# Designing an antibody against an Rx N-terminal domain-containing protein

A methionine sits in a loop between helices, an oily side chain among charged neighbors. It marks the site where an antibody Fv is modelled against our target, an Rx N-terminal domain-containing protein from Eubacteriales. All structures, and all verdicts on whether binding rises, falls or holds, are computed rather than measured.

Target sequence: MEKVQSNANSKKEGTKKEGRKVQTDADVKKKAVKLVISHLKKKIAKEFSGSELVRQWVEEMEKLLEKEEFELAEYMRMRRELNDIIERIMDEEMRFKLRDSWYSFGRALDKKVKKY

Starting antibody: VH: EVQLQESGPSLVKPSQTLSLTCSVTGDSVSKQIWSWIRKFPGNKLEYMGYIYRSGDTYYHPSLKSRISITRDTSKNQYYLQLNSVTTEDTATYYCARAQGDYWGQGTSVTVSS VL: DIVLTQSPATLSVTPGDSVSLSCRASQSISKFLHWYQQKSHESPRLLIKYVRTLDSGIPSRFSGSGSGTDFTLSINSVETEDFGMYFCQQLYNGALTFGGGTKLEIK

Backbone model:
């Protein structure tokens, strides 16, 4: 009698297969956002006009990432706040580099669990 | 450490051009944003404008027709020119880095006949 | 145009007093506000960045608060070297507008 691998998405229950944790869309998005934050921290390692406000934003974002529940609306608000900060940074080269992080954040929020 | 020093005339006649120099040490004029700020009698501060790392400029709208900020990266200096001055341009003029995290000592300029 | 209104215009205090200086913006400027100090015969000095972050070397008796339109600079236990002018500056747009200033003077 053949064993069928349990599917991952539309019929899955968190404990259907004993000992396996199933990744959710929220897990994928959080992991991708954590990577964006890691890269953003490197871009603001040197001080420039506005870097402190980005640093404060990063601290608030890290607190949000530690919450167990995932609320997309909160992540979208944080992304809008980041844009407001970036577009008011005086240094035009730093604005350009930081916009890249803002786009990457958007892509991170679009990620979903892959289906095979 | 970053140091800024203003130089130029202390007296300018109405209708003439005010020209000031800022000499920078401890930092590179080509690698930072540099600004001019003035303080009027009565302690009002006005942010006049600045020059970006690219060489592009921003000018306060009230000054836009009369102001020019330029730089000479080989001398590590940047400059203010203010055309067609009047007595209302009498002020202490400061050079500063970016929004104002470092300032020069200031130079007093009087516009008078 | 963004206008910053500082109050009071003059504040007379004795060393050791704790004080608060107000800056009010004509529109929301979020957290885009700096504070500067200018002592007599000196150039302005950056004190506080983006509402609450002390610049390097600024004593911890200085603190800032607020957001949107209402901002406060607080000095806990004023010292004799603290007397002078205090200015707020908005960084919400490229005009980088200053407030009219508050004079902190010895009583």
């Amino acid at each position: 009698m053949e064993k069928v691998q349990s599917n991952a998405n539309s019929k899955k229950e968190g404990t259907k297969k004993e000992g396996r944790k199933v990744q959710t869309d929220a897990d994928v998005k959080k992991k991708a956002v954590k990577l964006v934050i890691s890269h953003l921290k490197k871009k603001i390692a040197k001080e420039f006009s506005g870097s402190e406000l980005v640093r404060q934003w990063v601290e608030e974002m890290e607190k949000l990432l530690e919450k167990e529940e995932f609320e997309l609306a909160e992540y979208m608000r944080m992304r809008r706040e980041l844009n407001d900060i970036i577009e008011r940074i005086m240094d035009e080269e730093m604005r350009f580099k930081l916009r890249d992080s803002w786009y990457s954040f958007g892509r991170a929020l679009d990620k979903k669990v892959k289906k095979y | 450490e970053v140091q800024l020093q203003e130089s130029g005339p202390s007296l300018v006649k109405p209708s003439q051009t005010l020209s000031l120099t800022c000499s920078v040490t401890g930092d590179s004029v080509s690698k930072q944003i540099w600004s001019w700020i003035r303080k009027f009698p009565g302690n009002k501060l006005e942010y006049m404008g600045y020059i970006y790392r690219s060489g592009d400029t921003y000018y306060h709208p009230s000054l836009k027709s009369r102001i020019s900020i330029t730089r000479d990266t080989s001398k590590n200096q940047y400059y203010l020119q203010l055309n067609s001055v009047t007595t209302e341009d009498t002020a202490t003029y400061y050079c500063a880095r970016a929004q104002g995290d470092y300032w020069g000592q200031g130079t007093s300029v009087t516009v008078s006949s | 145009d963004i206008v910053l209104t500082q109050s009071p215009a003059t504040l007379s205090v004795t060393p050791g007093d704790s004080v608060s200086l107000s800056c009010r913006a004509s529109q929301s400027i979020s957290k885009f506000l700096h504070w500067y100090q200018q002592k007599s015969h000196e150039s302005p000095r950056l004190l506080i960045k983006y509402v609450r972050t002390l610049d390097s070397g600024i004593p911890s008796r200085f603190s800032g608060s607020g957001s949107g339109t209402d901002f406060t600079l607080s000095i806990n236990s004023v010292e004799t070297e603290d007397f002078g002018m205090y200015f707020c500056q908005q960084l919400y747009n490229g005009a980088l507008t200053f407030g009219g200033g508050t004079k902190l003077e010895i009583k």

Antibody residues are marked HC (heavy chain) or LC (light chain) and numbered sequentially along each chain; unmarked residues belong to the target. Each step modifies the parent sequence, meaning the best design so far.

## Step 1

What does HC Arg53His + LC Phe32Ile + LC Arg52Lys do? HC Arg53 forms salt bridges with Asp91 and Glu93, LC Phe32 rests against Leu53, Ile85 and Arg88, and LC Arg52 meets Gln56.

Prediction: The swaps are predicted to be very harmful and are dropped. No reliable complex emerges. Lost charge pairing or lost aromatic packing could be responsible.

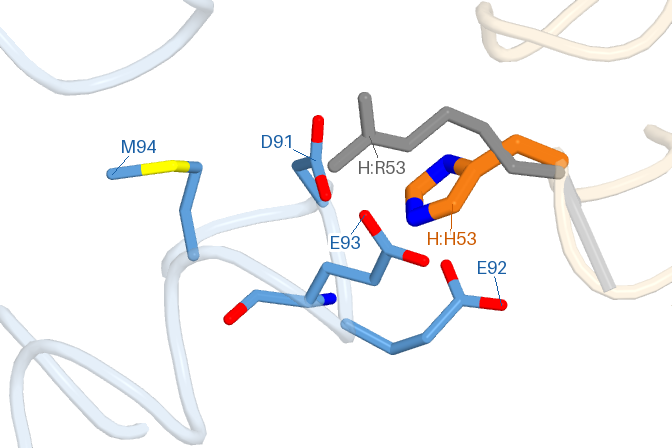
HC Arg53His overlaid on the parent's pose, with the old side chain gray, the new one orange, and target residues including Asp91 and Glu93 blue. In every panel, a dashed line is a polar contact in that particular model; the text counts only contacts that most of the models share.

## Step 2

HC Tyr52 lies against Glu92, and LC Phe32 against Leu53, Ile85 and Arg88. How does HC Tyr52Leu + LC Phe32Trp fare?

Prediction: This pair is predicted to diminish binding sharply, so the parent sequence stays. The antibody cannot be placed with confidence. Tryptophan may be too bulky, though this step alone cannot separate the swaps.

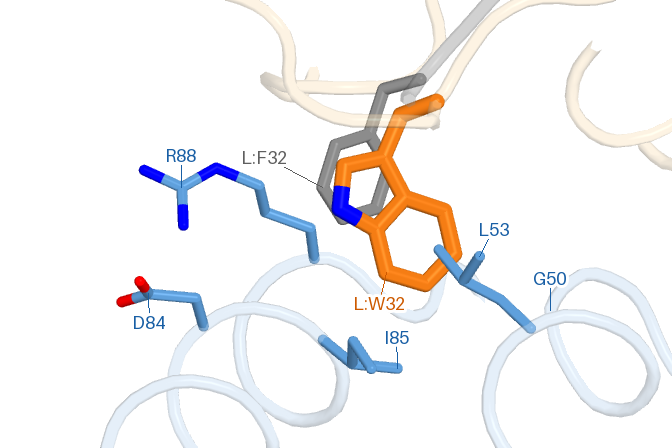
LC Phe32Trp overlaid on the parent's pose, near Leu53, Ile85 and Arg88.

## Step 3

What follows from HC Tyr52Leu + HC Gln99Asp? The tyrosine contacts Glu92, and the glutamine hydrogen-bonds to Ser49.

Prediction: The pair is predicted to boost binding and is carried forward. HC Asp99 keeps the Ser49 bond and adds packing there, while HC Leu52 grazes Met90. Packing against Asp91 passes from HC Ile33 to HC Arg53. The shorter aspartate may fit Ser49 more snugly, but neither swap can take sole credit.

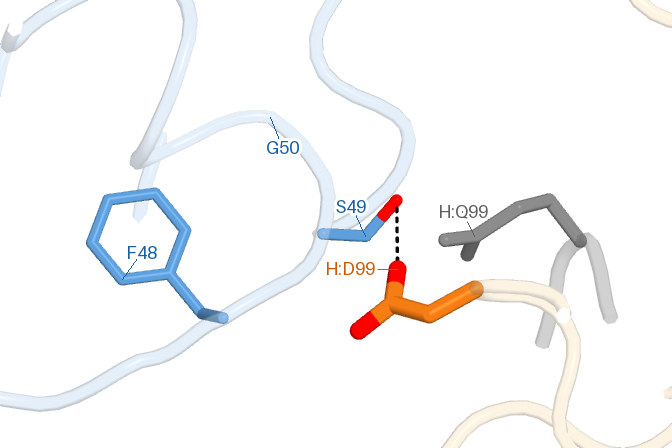
HC Gln99Asp beside Phe48, Ser49 and Gly50, with the old antibody overlaid on the new pose.

## Step 4

LC Phe32 now touches Leu53 and Arg88. What is the effect of LC Phe32Trp alone?

Prediction: It is predicted to be strongly harmful and is discarded. With no dependable pose, the reason is an inference: the space between these helical residues seems to suit a plain phenyl ring. This swap could also account for step 2.

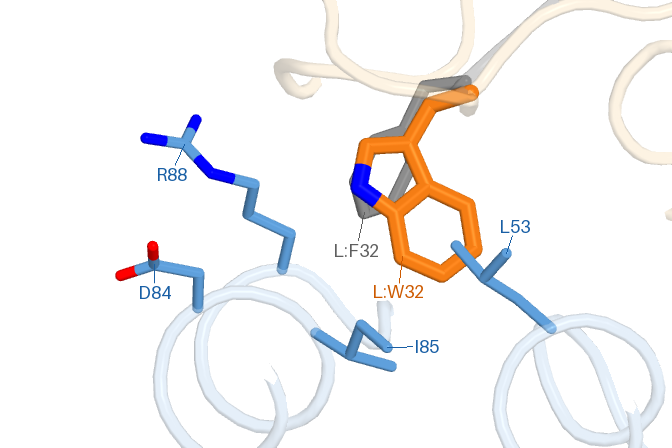
LC Phe32Trp superimposed on the parent's pose, among Leu53, Asp84, Ile85 and Arg88.

## Step 5

How does binding respond to HC Tyr50Phe + LC Lys31Val + LC Leu96Pro? HC Tyr50 presses on Met90, which LC Leu96 only brushes, and LC Lys31 lightly touches Leu53 and Gln56.

Prediction: The set is predicted to diminish binding greatly and is not kept. The modelled complex is uncertain. Proline might distort its loop, or the tyrosine hydroxyl might matter; the contacts do not settle it.

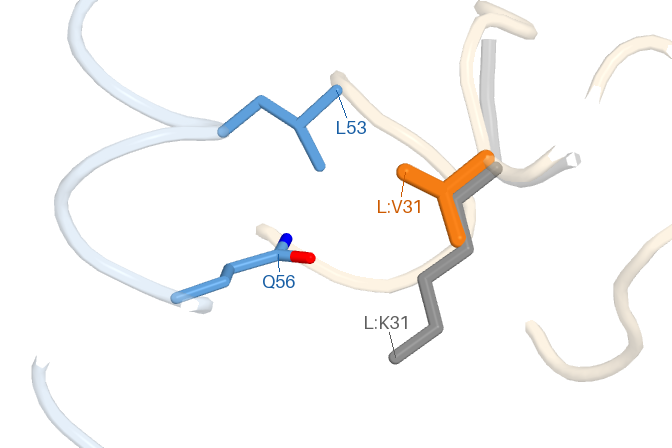
LC Lys31Val overlaid on the parent's pose, near Leu53 and Gln56.

## Step 6

HC Ile33 and HC Tyr50 both contact Met90, while LC Phe32 meets Leu53 and Arg88. What happens with HC Ile33Val + HC Tyr50Lys + LC Phe32Tyr?

Prediction: Together they are predicted to be very harmful, and the parent sequence stands. No convincing arrangement appears. Plausibly, a charge beside Met90 or a hydroxyl near Leu53 is costly to bury.

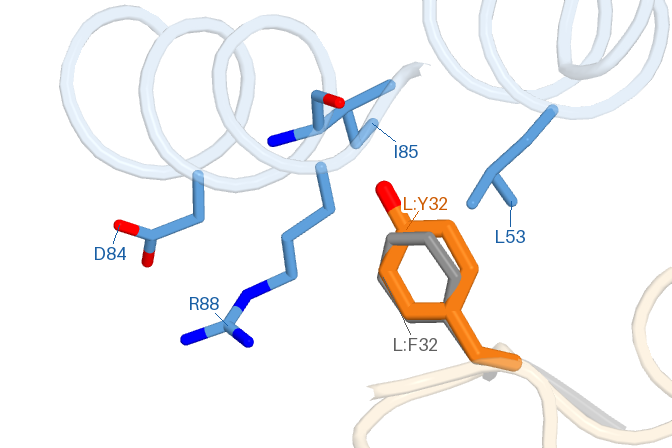
LC Phe32Tyr superimposed on the parent's pose, with Leu53, Ile85 and Arg88.

## Step 7

HC Ile33 sits against Met90. What does HC Ile33Arg change?

Prediction: The swap is predicted to diminish binding and is set aside. The arginine still contacts Met90 and adds a hydrogen bond to Ser49, but HC Arg53 loses its packing against Asp91. The new bond probably fails to repay the cost of confining a long, charged side chain beside methionine.

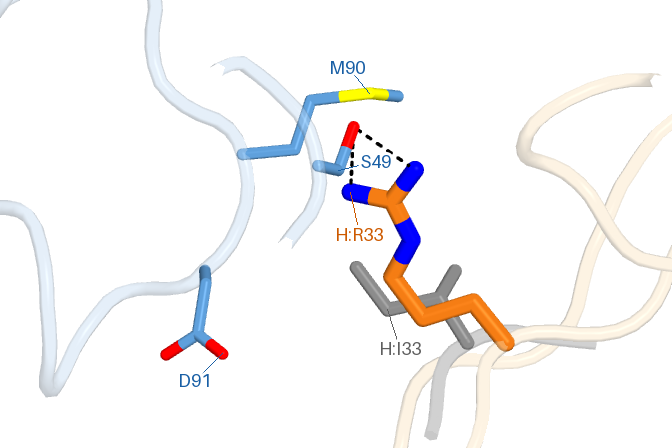
HC Ile33Arg with Ser49, Met90 and Asp91.

## Step 8

What comes of HC Ala98Tyr + LC Tyr50Gly + LC Tyr92Val? HC Ala98 skims Met90. LC Tyr50 covers Gly50, Glu52 and Leu53, with hydrogen bonds to the Gly50 backbone and, through its own backbone, to Gln56. LC Tyr92 leans on Arg88 and hydrogen-bonds to it.

Prediction: The combination is predicted to be severely harmful and is dropped. It yields no trustworthy pose. Removing the tyrosines likely strips away much of the light chain's contact surface, and the added ring may crowd Met90.

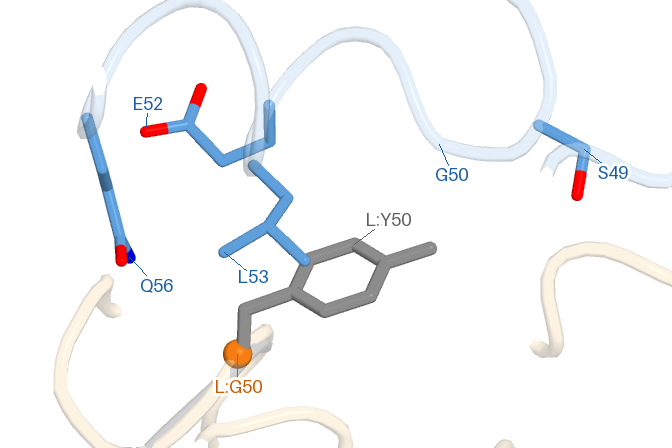
LC Tyr50Gly overlaid on the parent's pose, by Gly50, Glu52, Leu53 and Gln56.

## Step 9

HC Asp56 and LC Ala95 make no lasting target contact, and LC Lys31 just reaches Leu53 and Gln56. How does HC Asp56Lys + LC Lys31Gly + LC Ala95Pro fare?

Prediction: These swaps are predicted to be helpful and join the parent sequence. HC Lys56 grazes Glu92, LC Gly31 grazes Leu53, and LC Pro95 has no steady partner. Elsewhere, LC Ser30 and LC Tyr92 gain hydrogen bonds to Asp84, the tyrosine also packing there, while HC Arg53 loses packing against Asp91. Glycine and proline may reposition their loops, and lysine may suit the acidic surface, but their contributions are not separated.

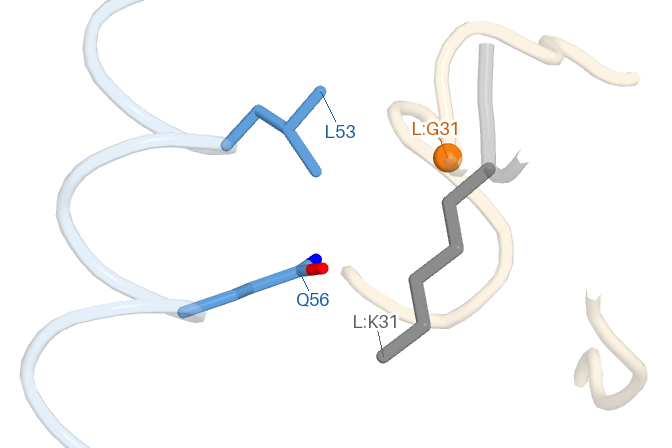
LC Lys31Gly near Leu53 and Gln56.

## Step 10

LC Leu96 makes only glancing contact with Met90. What does LC Leu96Phe do?

Prediction: It is predicted to boost binding and is retained. LC Phe96 packs against Met90. The larger ring probably fills space that leucine leaves open, and aromatic rings pair well with methionine's polarizable sulfur.

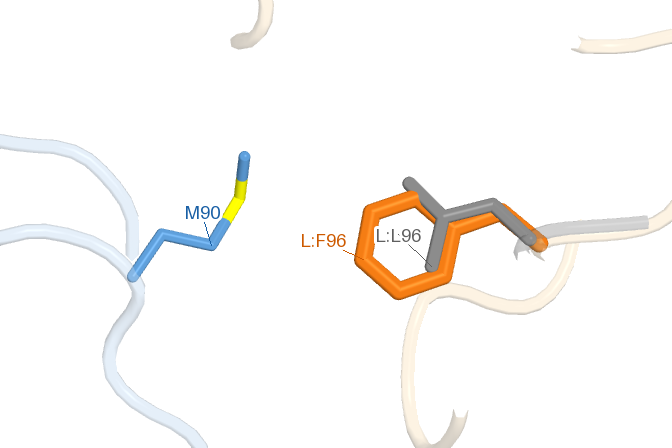
LC Leu96Phe beside Met90.

## Step 11

LC Tyr92 rests on Asp84 and Arg88 and hydrogen-bonds to both. What is the effect of LC Tyr92Phe?

Prediction: This swap is predicted to be harmful, so tyrosine stays. Phenylalanine keeps packing and a backbone hydrogen bond with Arg88 but loses Asp84, as does LC Ser30. Since only the hydroxyl is removed, that group appears to anchor the polar network around Asp84.

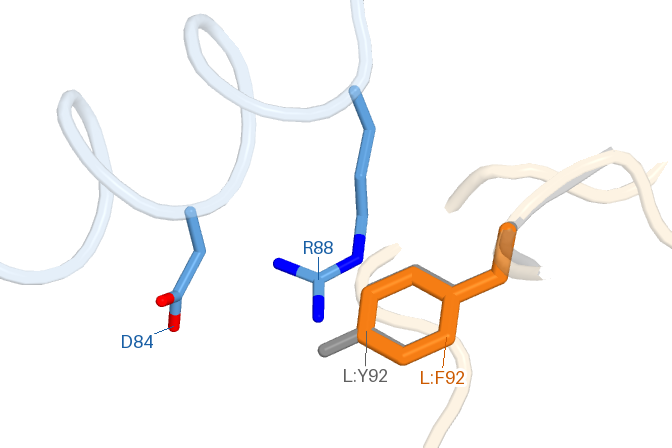
LC Tyr92Phe with Asp84 and Arg88.

## Step 12

What follows from LC Ser30Tyr + LC Gly31Ala + LC Thr53Lys? The serine hydrogen-bonds to Asp84, the glycine brushes Leu53, and the threonine hydrogen-bonds to Glu52 and Gln56.

Prediction: The set is predicted to diminish binding and is left behind. LC Tyr30 lies against Leu53 and Ile85, LC Ala31 against Leu53, and LC Lys53 against Glu52, without a salt bridge. The added packing apparently cannot replace the hydrogen bonds of the small hydroxyl side chains.

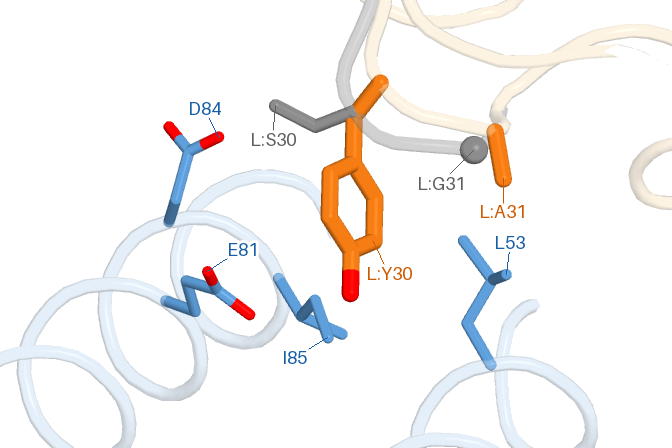
LC Ser30Tyr + LC Gly31Ala near Leu53, Glu81, Asp84 and Ile85.

## Step 13

How does HC Lys56Arg + LC Phe32Asn + LC Arg52Gly fare? HC Lys56 skims Glu92, and LC Phe32 contacts Leu53, Ile85 and Arg88. LC Arg52 meets Gln56 and forms a salt bridge with Glu59.

Prediction: The swaps are predicted to be highly harmful and are discarded. No pose is reliable. Small, polar asparagine likely covers the hydrophobic patch poorly, and glycine cannot pair with Glu59.

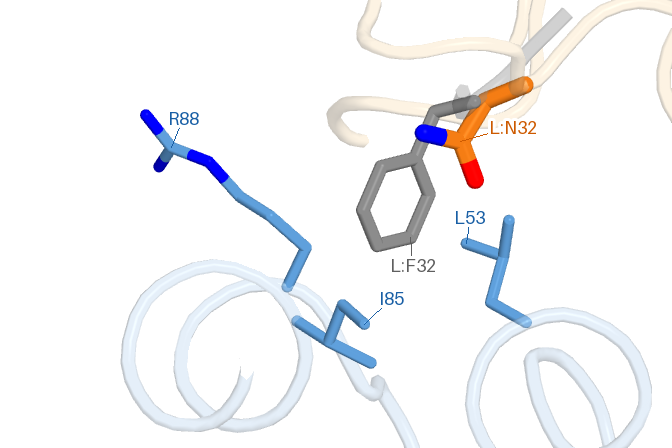
LC Phe32Asn with Leu53, Ile85 and Arg88.

## Step 14

LC Ser30 bonds to Asp84, LC Arg52 engages Gln56 and Glu59, and LC Tyr92 holds Asp84 and Arg88. What happens with LC Ser30Thr + LC Arg52Ser + LC Tyr92Ile?

Prediction: They are predicted to diminish binding steeply, leaving the parent sequence unchanged. The new contacts are uncertain. Step 11 makes the missing tyrosine a suspect, perhaps compounded by the lost salt bridge.

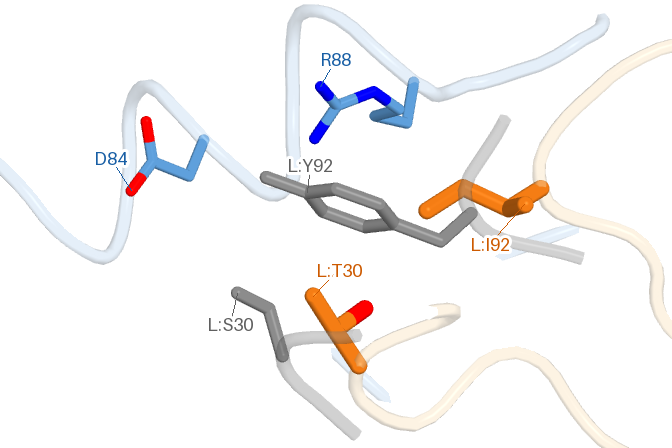
LC Tyr92Ile + LC Ser30Thr beside Asp84 and Arg88.

## Step 15

What does HC Arg53Tyr + LC Asn93Asp do? The arginine forms salt bridges with Asp91 and Glu93, and the asparagine hydrogen-bonds to Arg88.

Prediction: The pair is predicted to be very harmful and is not adopted. HC Tyr53 touches and hydrogen-bonds to Asp91, but the salt bridges vanish, and LC Asp93 finds no stable contact. HC Leu52 also loses Met90, and HC Asp99 loses Ser49. Shedding positive charge while adding negative charge probably suits this acidic site poorly.

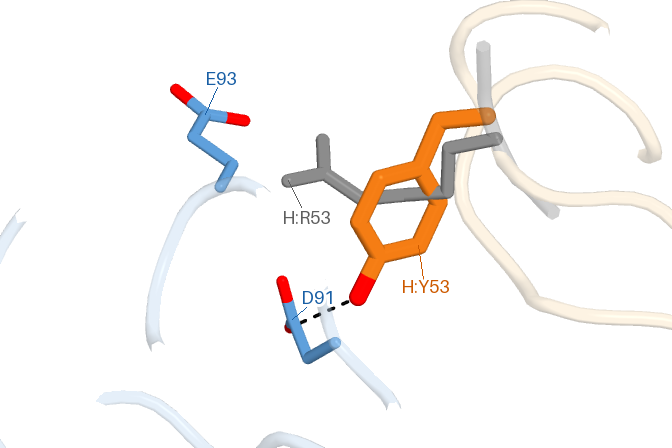
HC Arg53Tyr with Asp91 and Glu93.

## Step 16

HC Leu52 now lies against Met90 and Glu92, and LC Asn93 bonds to Arg88. How does binding respond to HC Leu52Gly + LC Asn93Ser?

Prediction: The pair is predicted to be harmless, leaving binding about the same, and the parent sequence is kept. Neither new residue holds a target contact, which suggests that the old contacts contribute little. That points toward the charge changes as the trouble in step 15.

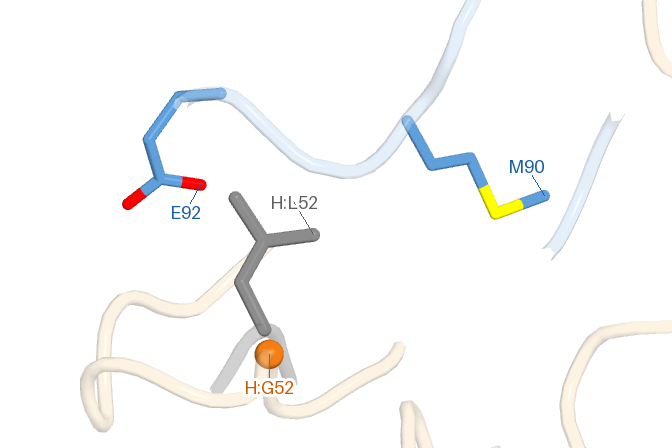
HC Leu52Gly near Met90 and Glu92.

## Step 17

What comes of LC Tyr50Asp + LC Asn93Gln + LC Phe96Thr? The tyrosine spans Gly50, Glu52, Leu53 and Gln56, the asparagine bonds to Arg88, and the phenylalanine presses on Met90.

Prediction: The set is predicted to diminish binding drastically and is dropped. No credible complex results. Lost aromatic packing is a likely cause, and the aspartate may also repel Glu52.

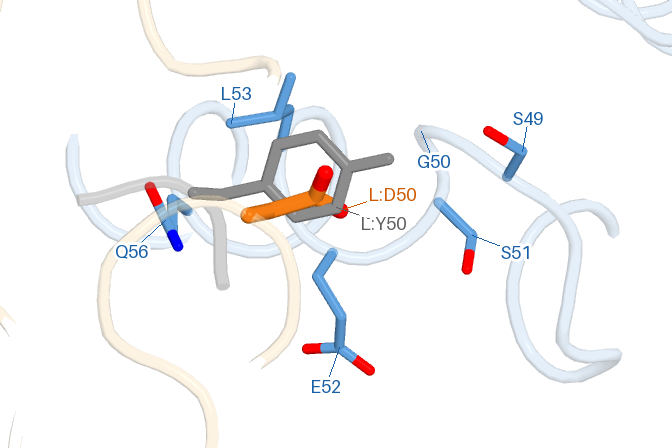
LC Tyr50Asp among Gly50, Glu52, Leu53 and Gln56.

## Step 18

HC Arg53 pairs with Asp91 and Glu93, LC Phe32 covers Leu53, Ile85 and Arg88, and LC Thr53 bonds to Glu52 and Gln56. What is the effect of HC Arg53Gly + LC Phe32Gln + LC Thr53Leu?

Prediction: These swaps are predicted to be strongly harmful and are not kept. The antibody's placement is unresolved. Salt bridges, ring packing and hydroxyl bonds are presumably lost together, so no single swap can be blamed.

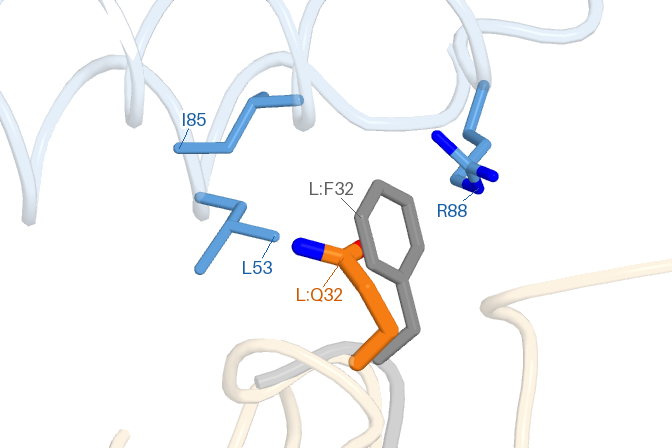
LC Phe32Gln overlaid on the parent's pose, near Leu53, Ile85 and Arg88.

## The resulting design

The best design comes from step 10 and is predicted to bind far better than the start. It carries HC Tyr52Leu + HC Asp56Lys + HC Gln99Asp + LC Lys31Gly + LC Ala95Pro + LC Leu96Phe.

Final antibody: VH: EVQLQESGPSLVKPSQTLSLTCSVTGDSVSKQIWSWIRKFPGNKLEYMGYILRSGKTYYHPSLKSRISITRDTSKNQYYLQLNSVTTEDTATYYCARADGDYWGQGTSVTVSS VL: DIVLTQSPATLSVTPGDSVSLSCRASQSISGFLHWYQQKSHESPRLLIKYVRTLDSGIPSRFSGSGSGTDFTLSINSVETEDFGMYFCQQLYNGPFTFGGGTKLEIK

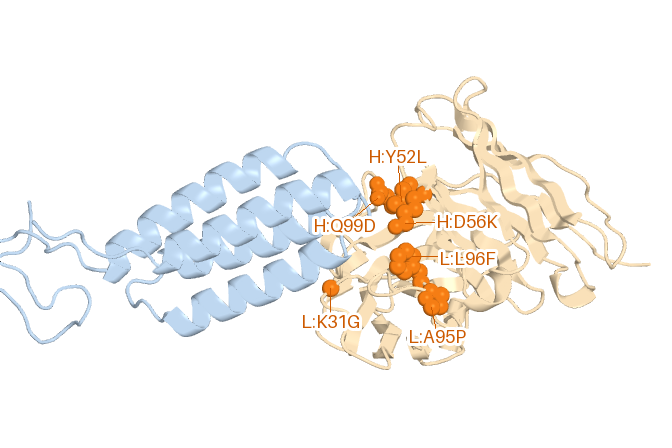
The final complex, with the target pale blue, the antibody pale orange, and side chains that differ from the start as orange spheres.

## What this target wants

The clearest evidence comes from single swaps. The predictions favor nonpolar surroundings for Met90, with phenylalanine at LC 96 and isoleucine over arginine at HC 33. They prefer phenylalanine to tryptophan at LC 32, against Leu53, Ile85 and Arg88, and tyrosine at LC 92, whose hydroxyl appears to secure Asp84.

Combined swaps give less certain support to arginines at HC 53 and LC 52 facing acidic residues, tyrosines at HC 50 and LC 50, small hydrogen-bonding side chains at LC 30, LC 53 and HC 99, and glycine at LC 31 alongside proline at LC 95. HC 52 and LC 93 seem to tolerate small, neutral residues.

Overall, the predictions favor designs that avoid replacing LC Phe32, placing charge against Met90, stripping the light chain's contact tyrosines, or trading salt bridges and hydroxyl bonds for extra bulk.